The starting design was a 118-residue nanobody (VHH) modelled against a bacterial acyltransferase, or possibly one domain of it.

Target sequence: THGIYYQANGRLSIGKGTYIAPNVGLITENHDVSEPNKRAGAKDVIIGEKCWIGMNSVILPGVTLGDHTVVGAGAIVTKSFLEGYCVIAGNPAKKIKEIEK

Starting nanobody: EVQLQASGGGLVQPGGSLRLSCAASGIVSKILFMSWYRQAPGKQREVVATISSSGETAYQDSVEGRFTISRDMAKNTVYLQMNSLKPEDTAVYFCNALVLRDGPTDYWGQGTQVTVSS

Here is the predicted structure of the unmutated complex.
Amino acid sequence: THGIYYQANGRLSIGKGTYIAPNVGLITENHDVSEPNKRAGAKDVIIGEKCWIGMNSVILPGVTLGDHTVVGAGAIVTKSFLEGYCVIAGNPAKKIKEIEK
Amino acid sequence: EVQLQASGGGLVQPGGSLRLSCAASGIVSKILFMSWYRQAPGKQREVVATISSSGETAYQDSVEGRFTISRDMAKNTVYLQMNSLKPEDTAVYFCNALVLRDGPTDYWGQGTQVTVSS
Repeated sequence: THGIYYQANGRLSIGKGTYIAPNVGLITENHDVSEPNKRAGAKDVIIGEKCWIGMNSVILPGVTLGDHTVVGAGAIVTKSFLEGYCVIAGNPAKKIKEIEK
Repeated sequence: EVQLQASGGGLVQPGGSLRLSCAASGIVSKILFMSWYRQAPGKQREVVATISSSGETAYQDSVEGRFTISRDMAKNTVYLQMNSLKPEDTAVYFCNALVLRDGPTDYWGQGTQVTVSS
């Protein structure tokens, strides 16, 4: 279901039309209170609209997936794919093809 | 550079109300979230309420129904209306903006003290 959720004091956002298959791990973290500067990266998970998140995949803290991202079954997503419109797969997940806009 | 100016803290009795404000300036990129966090003595900082650029909201369970986050789109200002305050709400409250630059980046305002005490 789309919306903003809290998980382990991290923020989780799921865009409209996104499908999350069974046994997907969406892993967030609380922000570090001892952060030495204001530009520390976020530990949130942000999933855009119209994405397909495959079964048994894991999305790690700090990952942002743009709209229309397809995550292959079993993928371990360790970095962001901000532009979306792509298929990513593997461990670590890498773009394996583009999706026509 | 993004700057956040928070205000509105103070001392109130249990059951009272306060309204926190946070004005953002220096925004040259898309704001993904604006949030309020709080930190009580001896505890970790925790997220309290979040509002997205599209107006979606989320609340920590312990404040849902009592606190309301809202936004003035014209002023890039976010508010936290805190009603039915309890002693356990005592904390320093921090405004946060998550801004999309070369990836998401957090910006923090200075804290404002909220004390709920008889």

Residues are numbered sequentially along each chain, not by an antibody scheme. All structures and changes in binding described here were computed, and none was confirmed by experiment.

The nanobody met the target with its three CDR loops and part of its framework. Phe33 of CDR1 lay against the target's Ile4, Arg11, Ser13 and Ile46, while Thr50, Glu56 and Ala58 of CDR2 ran along the strand carrying Ile4 and Tyr6. The binder's Ser35 and Asn96 hydrogen-bonded to Arg11, and its Asp106 formed a salt bridge with it. Framework residues Tyr37, Arg45 and Val47 reached the target's His31, Asn30 and Asn9, respectively.

Each step placed substitutions in the best design so far, called the reference, and was compared with it.

## Step 1: F33V, N96L, L98M

Three binder residues changed together: Phe33 in CDR1, and Asn96 and Leu98 in CDR3. Phe33 had covered the target's Ile4 and Ile46, Asn96 had bonded to Arg11, and Leu98 had rested on Ala42.

Predicted binding was much weaker, and the starting design remained the reference. The variant could not be placed reliably on the target. Valine has a shorter reach than phenylalanine, and leucine's side chain cannot hydrogen-bond to arginine, so either loss might have mattered.

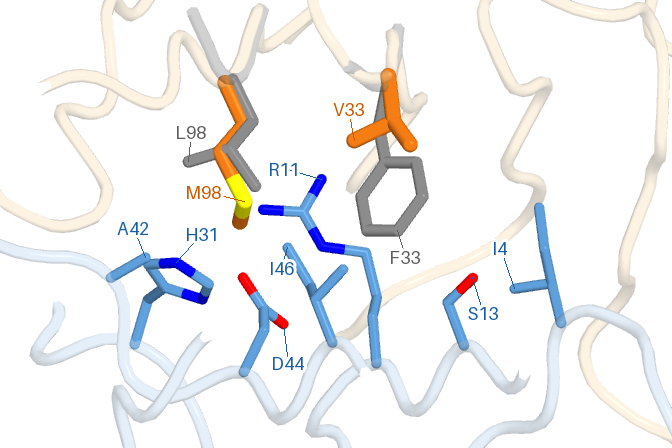
F33V and L98M overlaid on the reference pose near target Ile4, Arg11, Ala42 and Ile46, with old side chains gray, new ones orange and target residues blue. Only one of the repeated predictions is pictured each time, with dashes for its possible hydrogen bonds; the text goes by what most predictions agree on, which may be fewer bonds.

## Step 2: E56D, Y59F

Both substitutions fell in CDR2, where Glu56 had leaned on the target's Ile4 and Tyr59 had only grazed Tyr6.

This variant was predicted to bind better and became the reference. Asp56 still met Ile4, and Phe59 stayed at the margin. Elsewhere, the binder's Ser52 gained contact with Ile4, and its Pro104 with Ile46. The shorter acid may have let the loops settle closer, although neither substitution was tested alone.

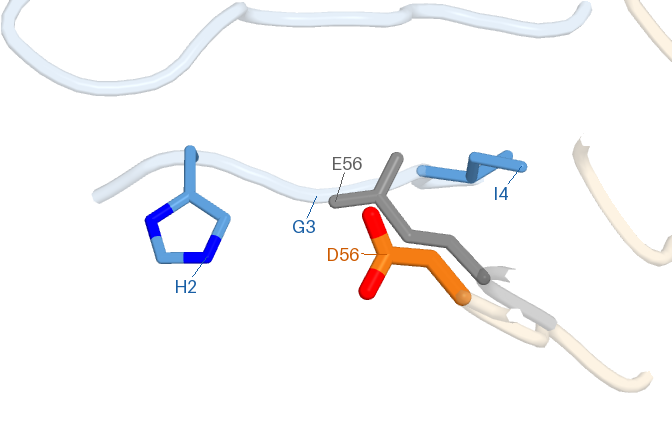
E56D beside the target's His2, Gly3 and Ile4.

## Step 3: F33Y

This substitution added a hydroxyl to the binder's Phe33, whose ring had touched the target's Ile4, Arg11, Ser13 and Ile46.

The result was a far poorer predicted binder, and it was dropped. No dependable pose emerged. Between two isoleucines, the hydroxyl probably lacked either room or a suitable hydrogen-bond partner.

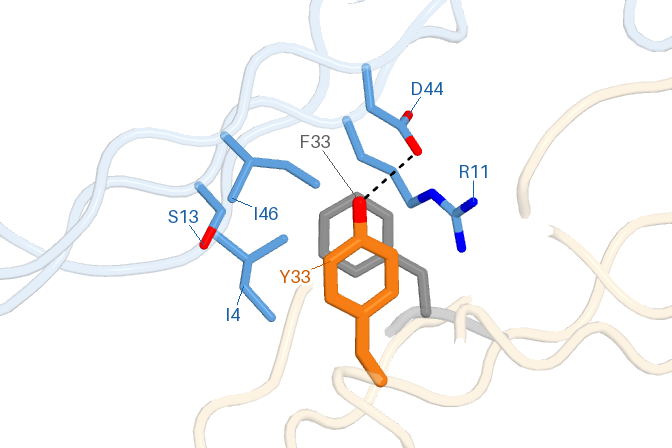
F33Y among the target's Ile4, Arg11, Ser13 and Ile46.

## Step 4: D106E

Asp106 in CDR3 was lengthened by one methylene. It had paired with the target's Arg11 and hydrogen-bonded to His31, close to the like charge of Asp44.

Predicted binding became much weaker, so the reference stood. The variant's position on the target was uncertain. Since the charge was unchanged, geometry was the likely cause: a longer arm might overshoot Arg11 or bring the carboxylate nearer Asp44.

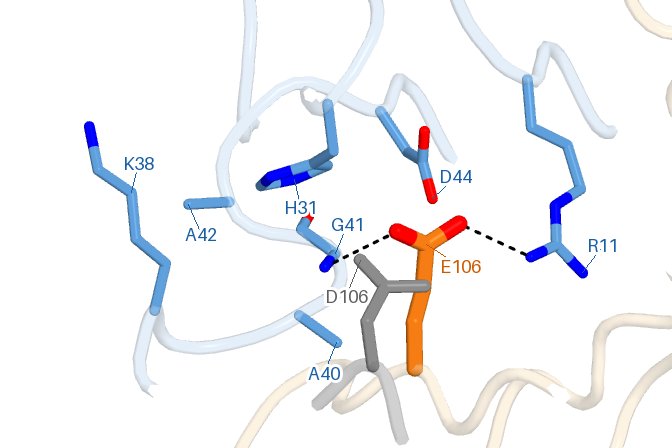
D106E with the target's Arg11, His31 and Asp44.

## Step 5: L32K, P104V

Leu32 in CDR1 had just brushed the target's Ile46. Pro104 in CDR3 had sat against both Ile46 and Thr64.

The variant was expected to be a much weaker binder and was set aside. Its modelled complex was too uncertain to read. Lysine brought a charge near a hydrophobic side chain, and valine removed proline's restraint on the loop. Either could have disturbed the fit.

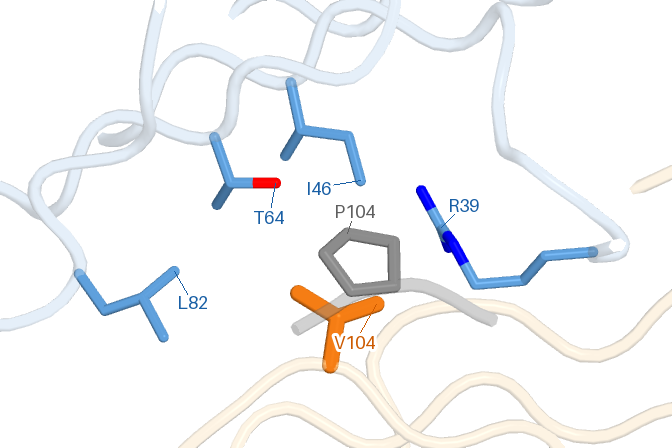
P104V near the target's Ile46, Thr64 and Leu82.

## Step 6: T50I, S52I

Two small hydroxyl-bearing residues of CDR2 became isoleucines. Thr50 had touched the target's Ile4 and Tyr6, bonding to Tyr6 through both backbone and side chain. Ser52 had rested on Ile4.

The pair was predicted to bind far worse and was not kept. No convincing arrangement was found. Ile50 lacked threonine's hydrogen-bonding group, and both replacements added bulk where the loop probably had little room.

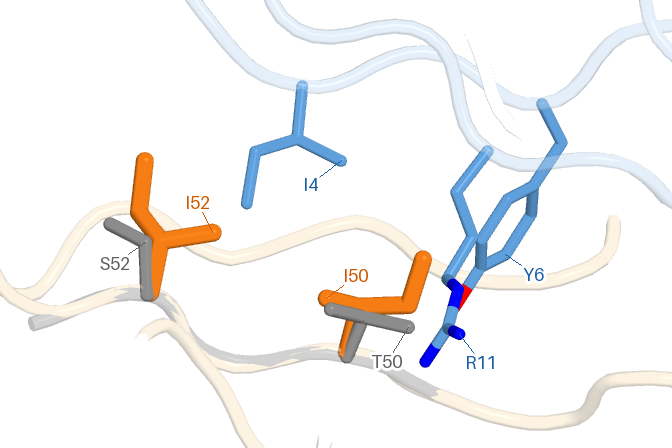
T50I and S52I overlaid on the reference pose beside the target's Ile4, Tyr6 and Arg11.

## Step 7: D56P

Proline replaced the binder's Asp56, which had lain against the target's Ile4 in the reference.

Predicted binding was far weaker, and Asp56 stayed. The model gave no trustworthy placement. Proline restricts the backbone and has no amide hydrogen, so it may have bent CDR2 away from the shape that matched the target strand.

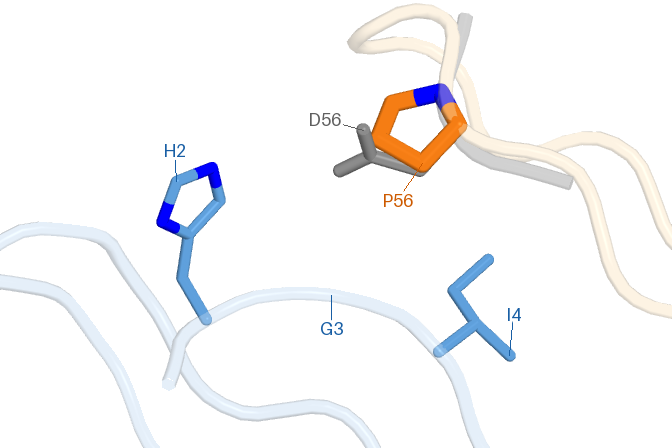
D56P overlaid on the reference pose next to the target's His2, Gly3 and Ile4.

## Step 8: A58Y, T105I

Ala58 in CDR2 had nestled against the target's Ile4 and Tyr6, with a backbone hydrogen bond to the latter. Thr105 in CDR3 had barely reached Arg39.

This was a much poorer predicted binder, leaving the reference unchanged. The pose shifted: Tyr58 touched Tyr6 but lost Ile4 and the backbone bond, and Ile105 made no lasting contact. The binder's Ser35 switched from Arg11 to Tyr6 and Asp56 bonded to His2, while Phe33 lost Ile46 and Arg45 lost Asn30. A large ring in alanine's place plausibly pushed the binder aside, though T105I could have contributed.

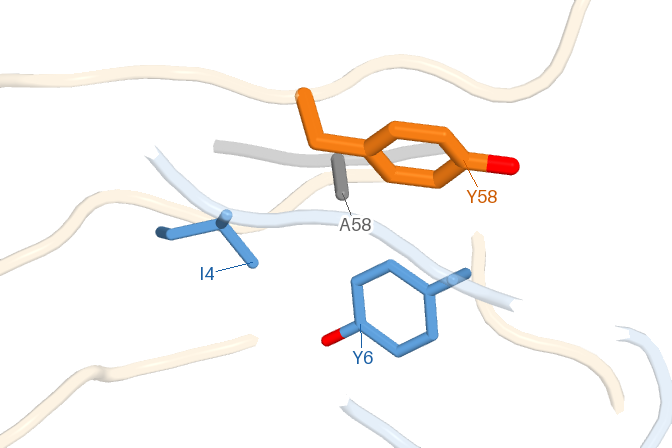
A58Y against the target's Ile4 and Tyr6.

## Step 9: T50N

The binder's Thr50, which had touched the target's Ile4 and hydrogen-bonded to Tyr6, was exchanged for another polar residue.

The variant was predicted to bind much worse and was discarded. Its pose was unresolved. Polarity alone was apparently not enough: asparagine holds its polar atoms farther out and lacks the methyl group that threonine can offer a hydrophobic neighbour.

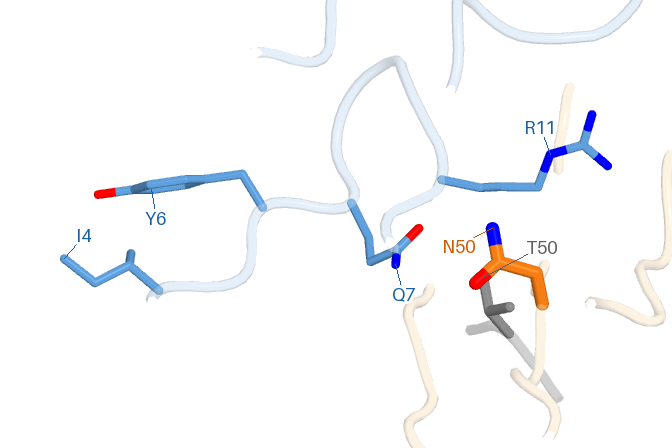
T50N near the target's Ile4, Tyr6, Gln7 and Arg11.

## Step 10: T50H, D56K, Y107F

In CDR2, Thr50 had held the target's Tyr6 and shared Ile4 with Asp56. Tyr107 in CDR3 had no consistent partner in the reference.

Together they gave much weaker predicted binding, and none was retained. His50 touched Tyr6 and Arg11 but made neither of threonine's hydrogen bonds. Lys56 moved to His2, so both positions left Ile4, and Phe107 stayed clear of the target. The binder's Leu32 gained Ile46 and Leu98 gained Arg11, but the Phe33–Ile46, Ser35–Arg11 and Arg45–Asn30 contacts disappeared. The looser hold on the target strand was a likely cause.

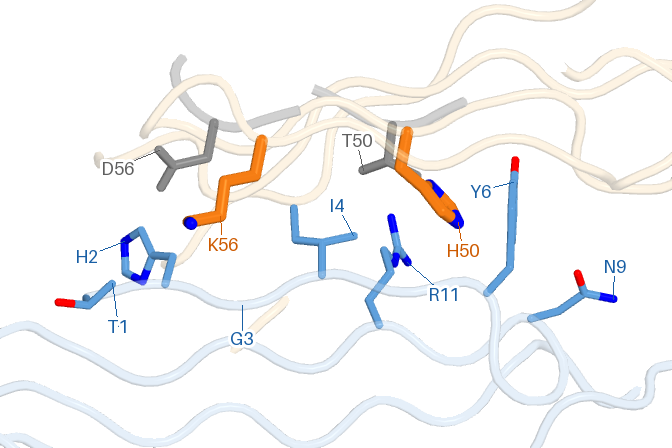
T50H and D56K with the target's His2, Ile4, Tyr6 and Arg11.

## Step 11: F33W, N96R, Y107D

The binder's Phe33 had spanned the target's Ile4, Arg11, Ser13 and Ile46. Asn96 had bonded to Arg11, and Tyr107 had made no regular contact.

A far weaker binder was expected from this combination, and it was abandoned. No credible pose was obtained. Tryptophan may have overfilled the site, and Arg96 would have set one positive charge beside another, but the effects could not be separated.

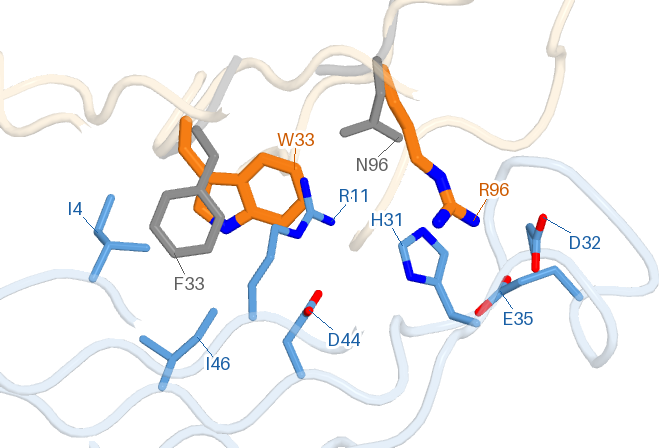
F33W and N96R overlaid on the reference pose around the target's Ile4, Arg11, Asp44 and Ile46.

## Step 12: F33L

Here the binder's Phe33 alone changed, trading the ring that lay on the target's Ile4, Arg11, Ser13 and Ile46 for a branched aliphatic chain.

Predicted binding was stronger, and this design became the reference. Leu33 kept all those contacts except Ser13, and the binder's Leu98 now reached Ile46. Backbone bonds from Arg45 to Asn30 and from Ala49 to Tyr6 were lost, as was Val47's contact with Asn9, so the contacts alone did not explain the gain. Leucine probably fitted between the isoleucines more comfortably than a rigid ring.

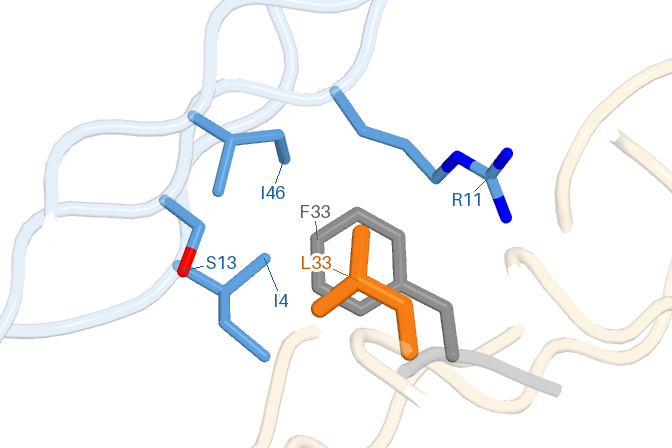
F33L amid the target's Ile4, Arg11, Ser13 and Ile46.

## Step 13: T50I, D106R

The binder's Thr50 had touched the target's Ile4 and bonded to Tyr6, while Asp106 had made the salt bridge to Arg11.

The variant was predicted to bind far worse, and the Leu33 reference was kept. The nanobody took a different pose, with Ile50 on the target's Thr64 and Leu82 and Arg106 without a stable partner. Removing the hydroxyl and reversing the charge facing Arg11 probably undid two anchors at once.

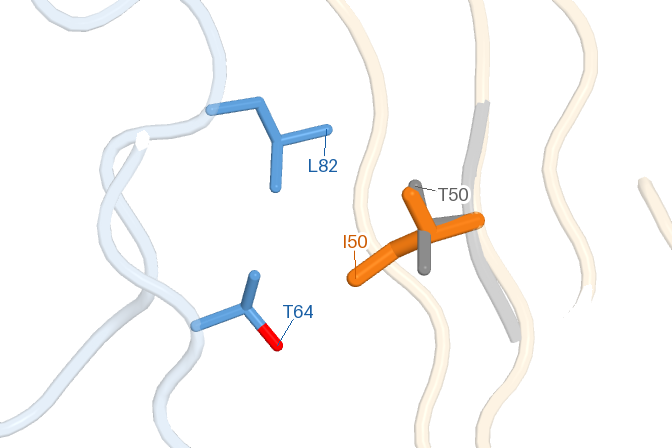
T50I near the target's Thr64 and Leu82, with the earlier binder overlaid on the variant's pose.

## Step 14: L33G

Glycine removed the side chain of the binder's Leu33, which had contacted the target's Ile4, Arg11 and Ile46.

The outcome was a much poorer predicted binder, so leucine remained. The complex could not be modelled with confidence. Glycine presumably left the hydrophobic patch uncovered and made CDR1 more flexible, suggesting a lower limit on size here.

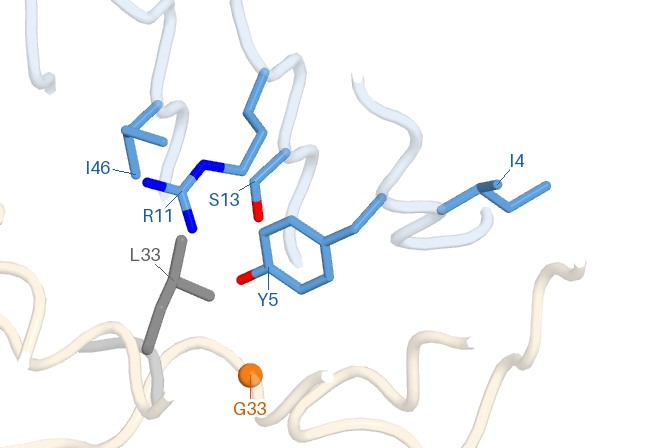
L33G with the target's Ile4, Arg11, Ser13 and Ile46.

## Step 15: S52G, S53K, T105K

Of these binder residues, only Ser52 had a steady contact, with the target's Ile4. Ser53 in CDR2 and Thr105 in CDR3 had none.

This variant was expected to be a stronger binder and took over as the reference. Gly52 only skimmed Ile4, and neither lysine engaged the target. The binder's Leu32 gained Ile46, and Arg45 and Val47 formed backbone hydrogen bonds to Asn9, while Pro104 lost Thr64. The benefit seemed indirect, perhaps a small reseating of the nanobody, and could not be assigned to one substitution.

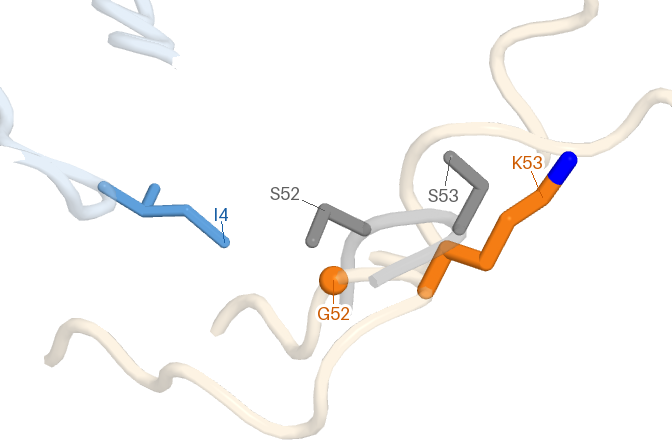
S52G and S53K near the target's Ile4.

## Step 16: I51K, T57S

Ile51 and Thr57, both in CDR2, had each made only glancing contact with the target's Ile4.

Predicted binding was essentially unchanged, and the reference was retained. Lys51 and Ser57 were just as peripheral. Their side chains probably pointed away from the interface, which would explain why even a new charge made little difference.

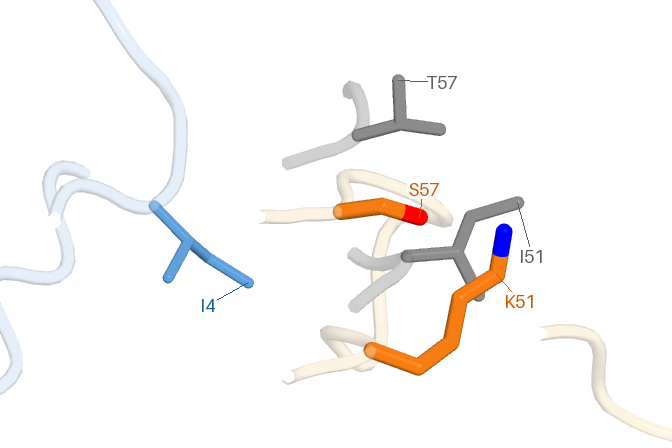
I51K and T57S beside the target's Ile4.

## Step 17: T50F, N96W, L98Y

Three aromatic residues entered the binder. They replaced Thr50, which had met the target's Ile4 and Tyr6, Asn96, which had bonded to Arg11, and Leu98, which had touched Ile46.

Predicted binding was much weaker, and the substitutions were rejected. No reliable pose remained. The rings likely crowded the interface while removing hydrogen bonds to Tyr6 and Arg11.

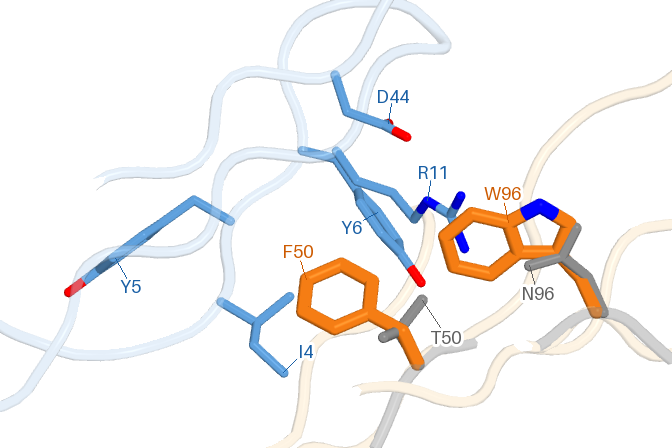
T50F and N96W overlaid on the reference pose near the target's Ile4, Tyr6, Arg11 and Asp44.

## The resulting design

The best design was the one from step 15, carrying F33L, S52G, S53K, E56D, Y59F and T105K. It was predicted to bind far better than the start, with a confidently modelled interface.

Final nanobody: EVQLQASGGGLVQPGGSLRLSCAASGIVSKILLMSWYRQAPGKQREVVATIGKSGDTAFQDSVEGRFTISRDMAKNTVYLQMNSLKPEDTAVYFCNALVLRDGPKDYWGQGTQVTVSS

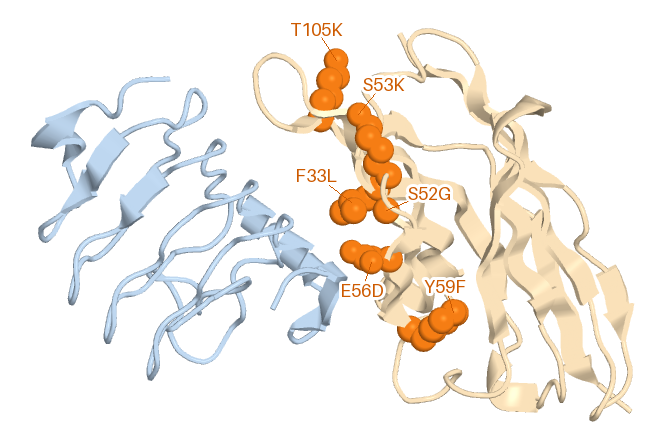
The final complex, with the target pale blue, the binder pale orange and side chains that differ from the start as orange spheres.

The predictions favored a close fit along the target's Ile4 and Tyr6. The binder's Ala49, Thr50 and Ala58 made backbone bonds to Tyr6, with Arg45 and Val47 adding others to Asn9. Compact side chains suited this stretch: threonine at 50, alanine at 58 and aspartate at 56. Every variant that replaced Thr50 was a much poorer predicted binder.

The target's Ile4 and Ile46 called for moderate hydrophobic cover. Leucine was preferred at binder position 33, over phenylalanine and well over tyrosine or glycine, while Leu32, Leu98 and Pro104 covered Ile46. The target's Arg11 was best served by polar partners, namely Ser35, Tyr37, Asn96 and the short acid Asp106.

Lysines were tolerated at peripheral binder positions 51, 53 and 105. The predictions argued against proline at 56, a longer acid at 106, and combinations that put bulky groups against the target strand or positive charge beside Arg11.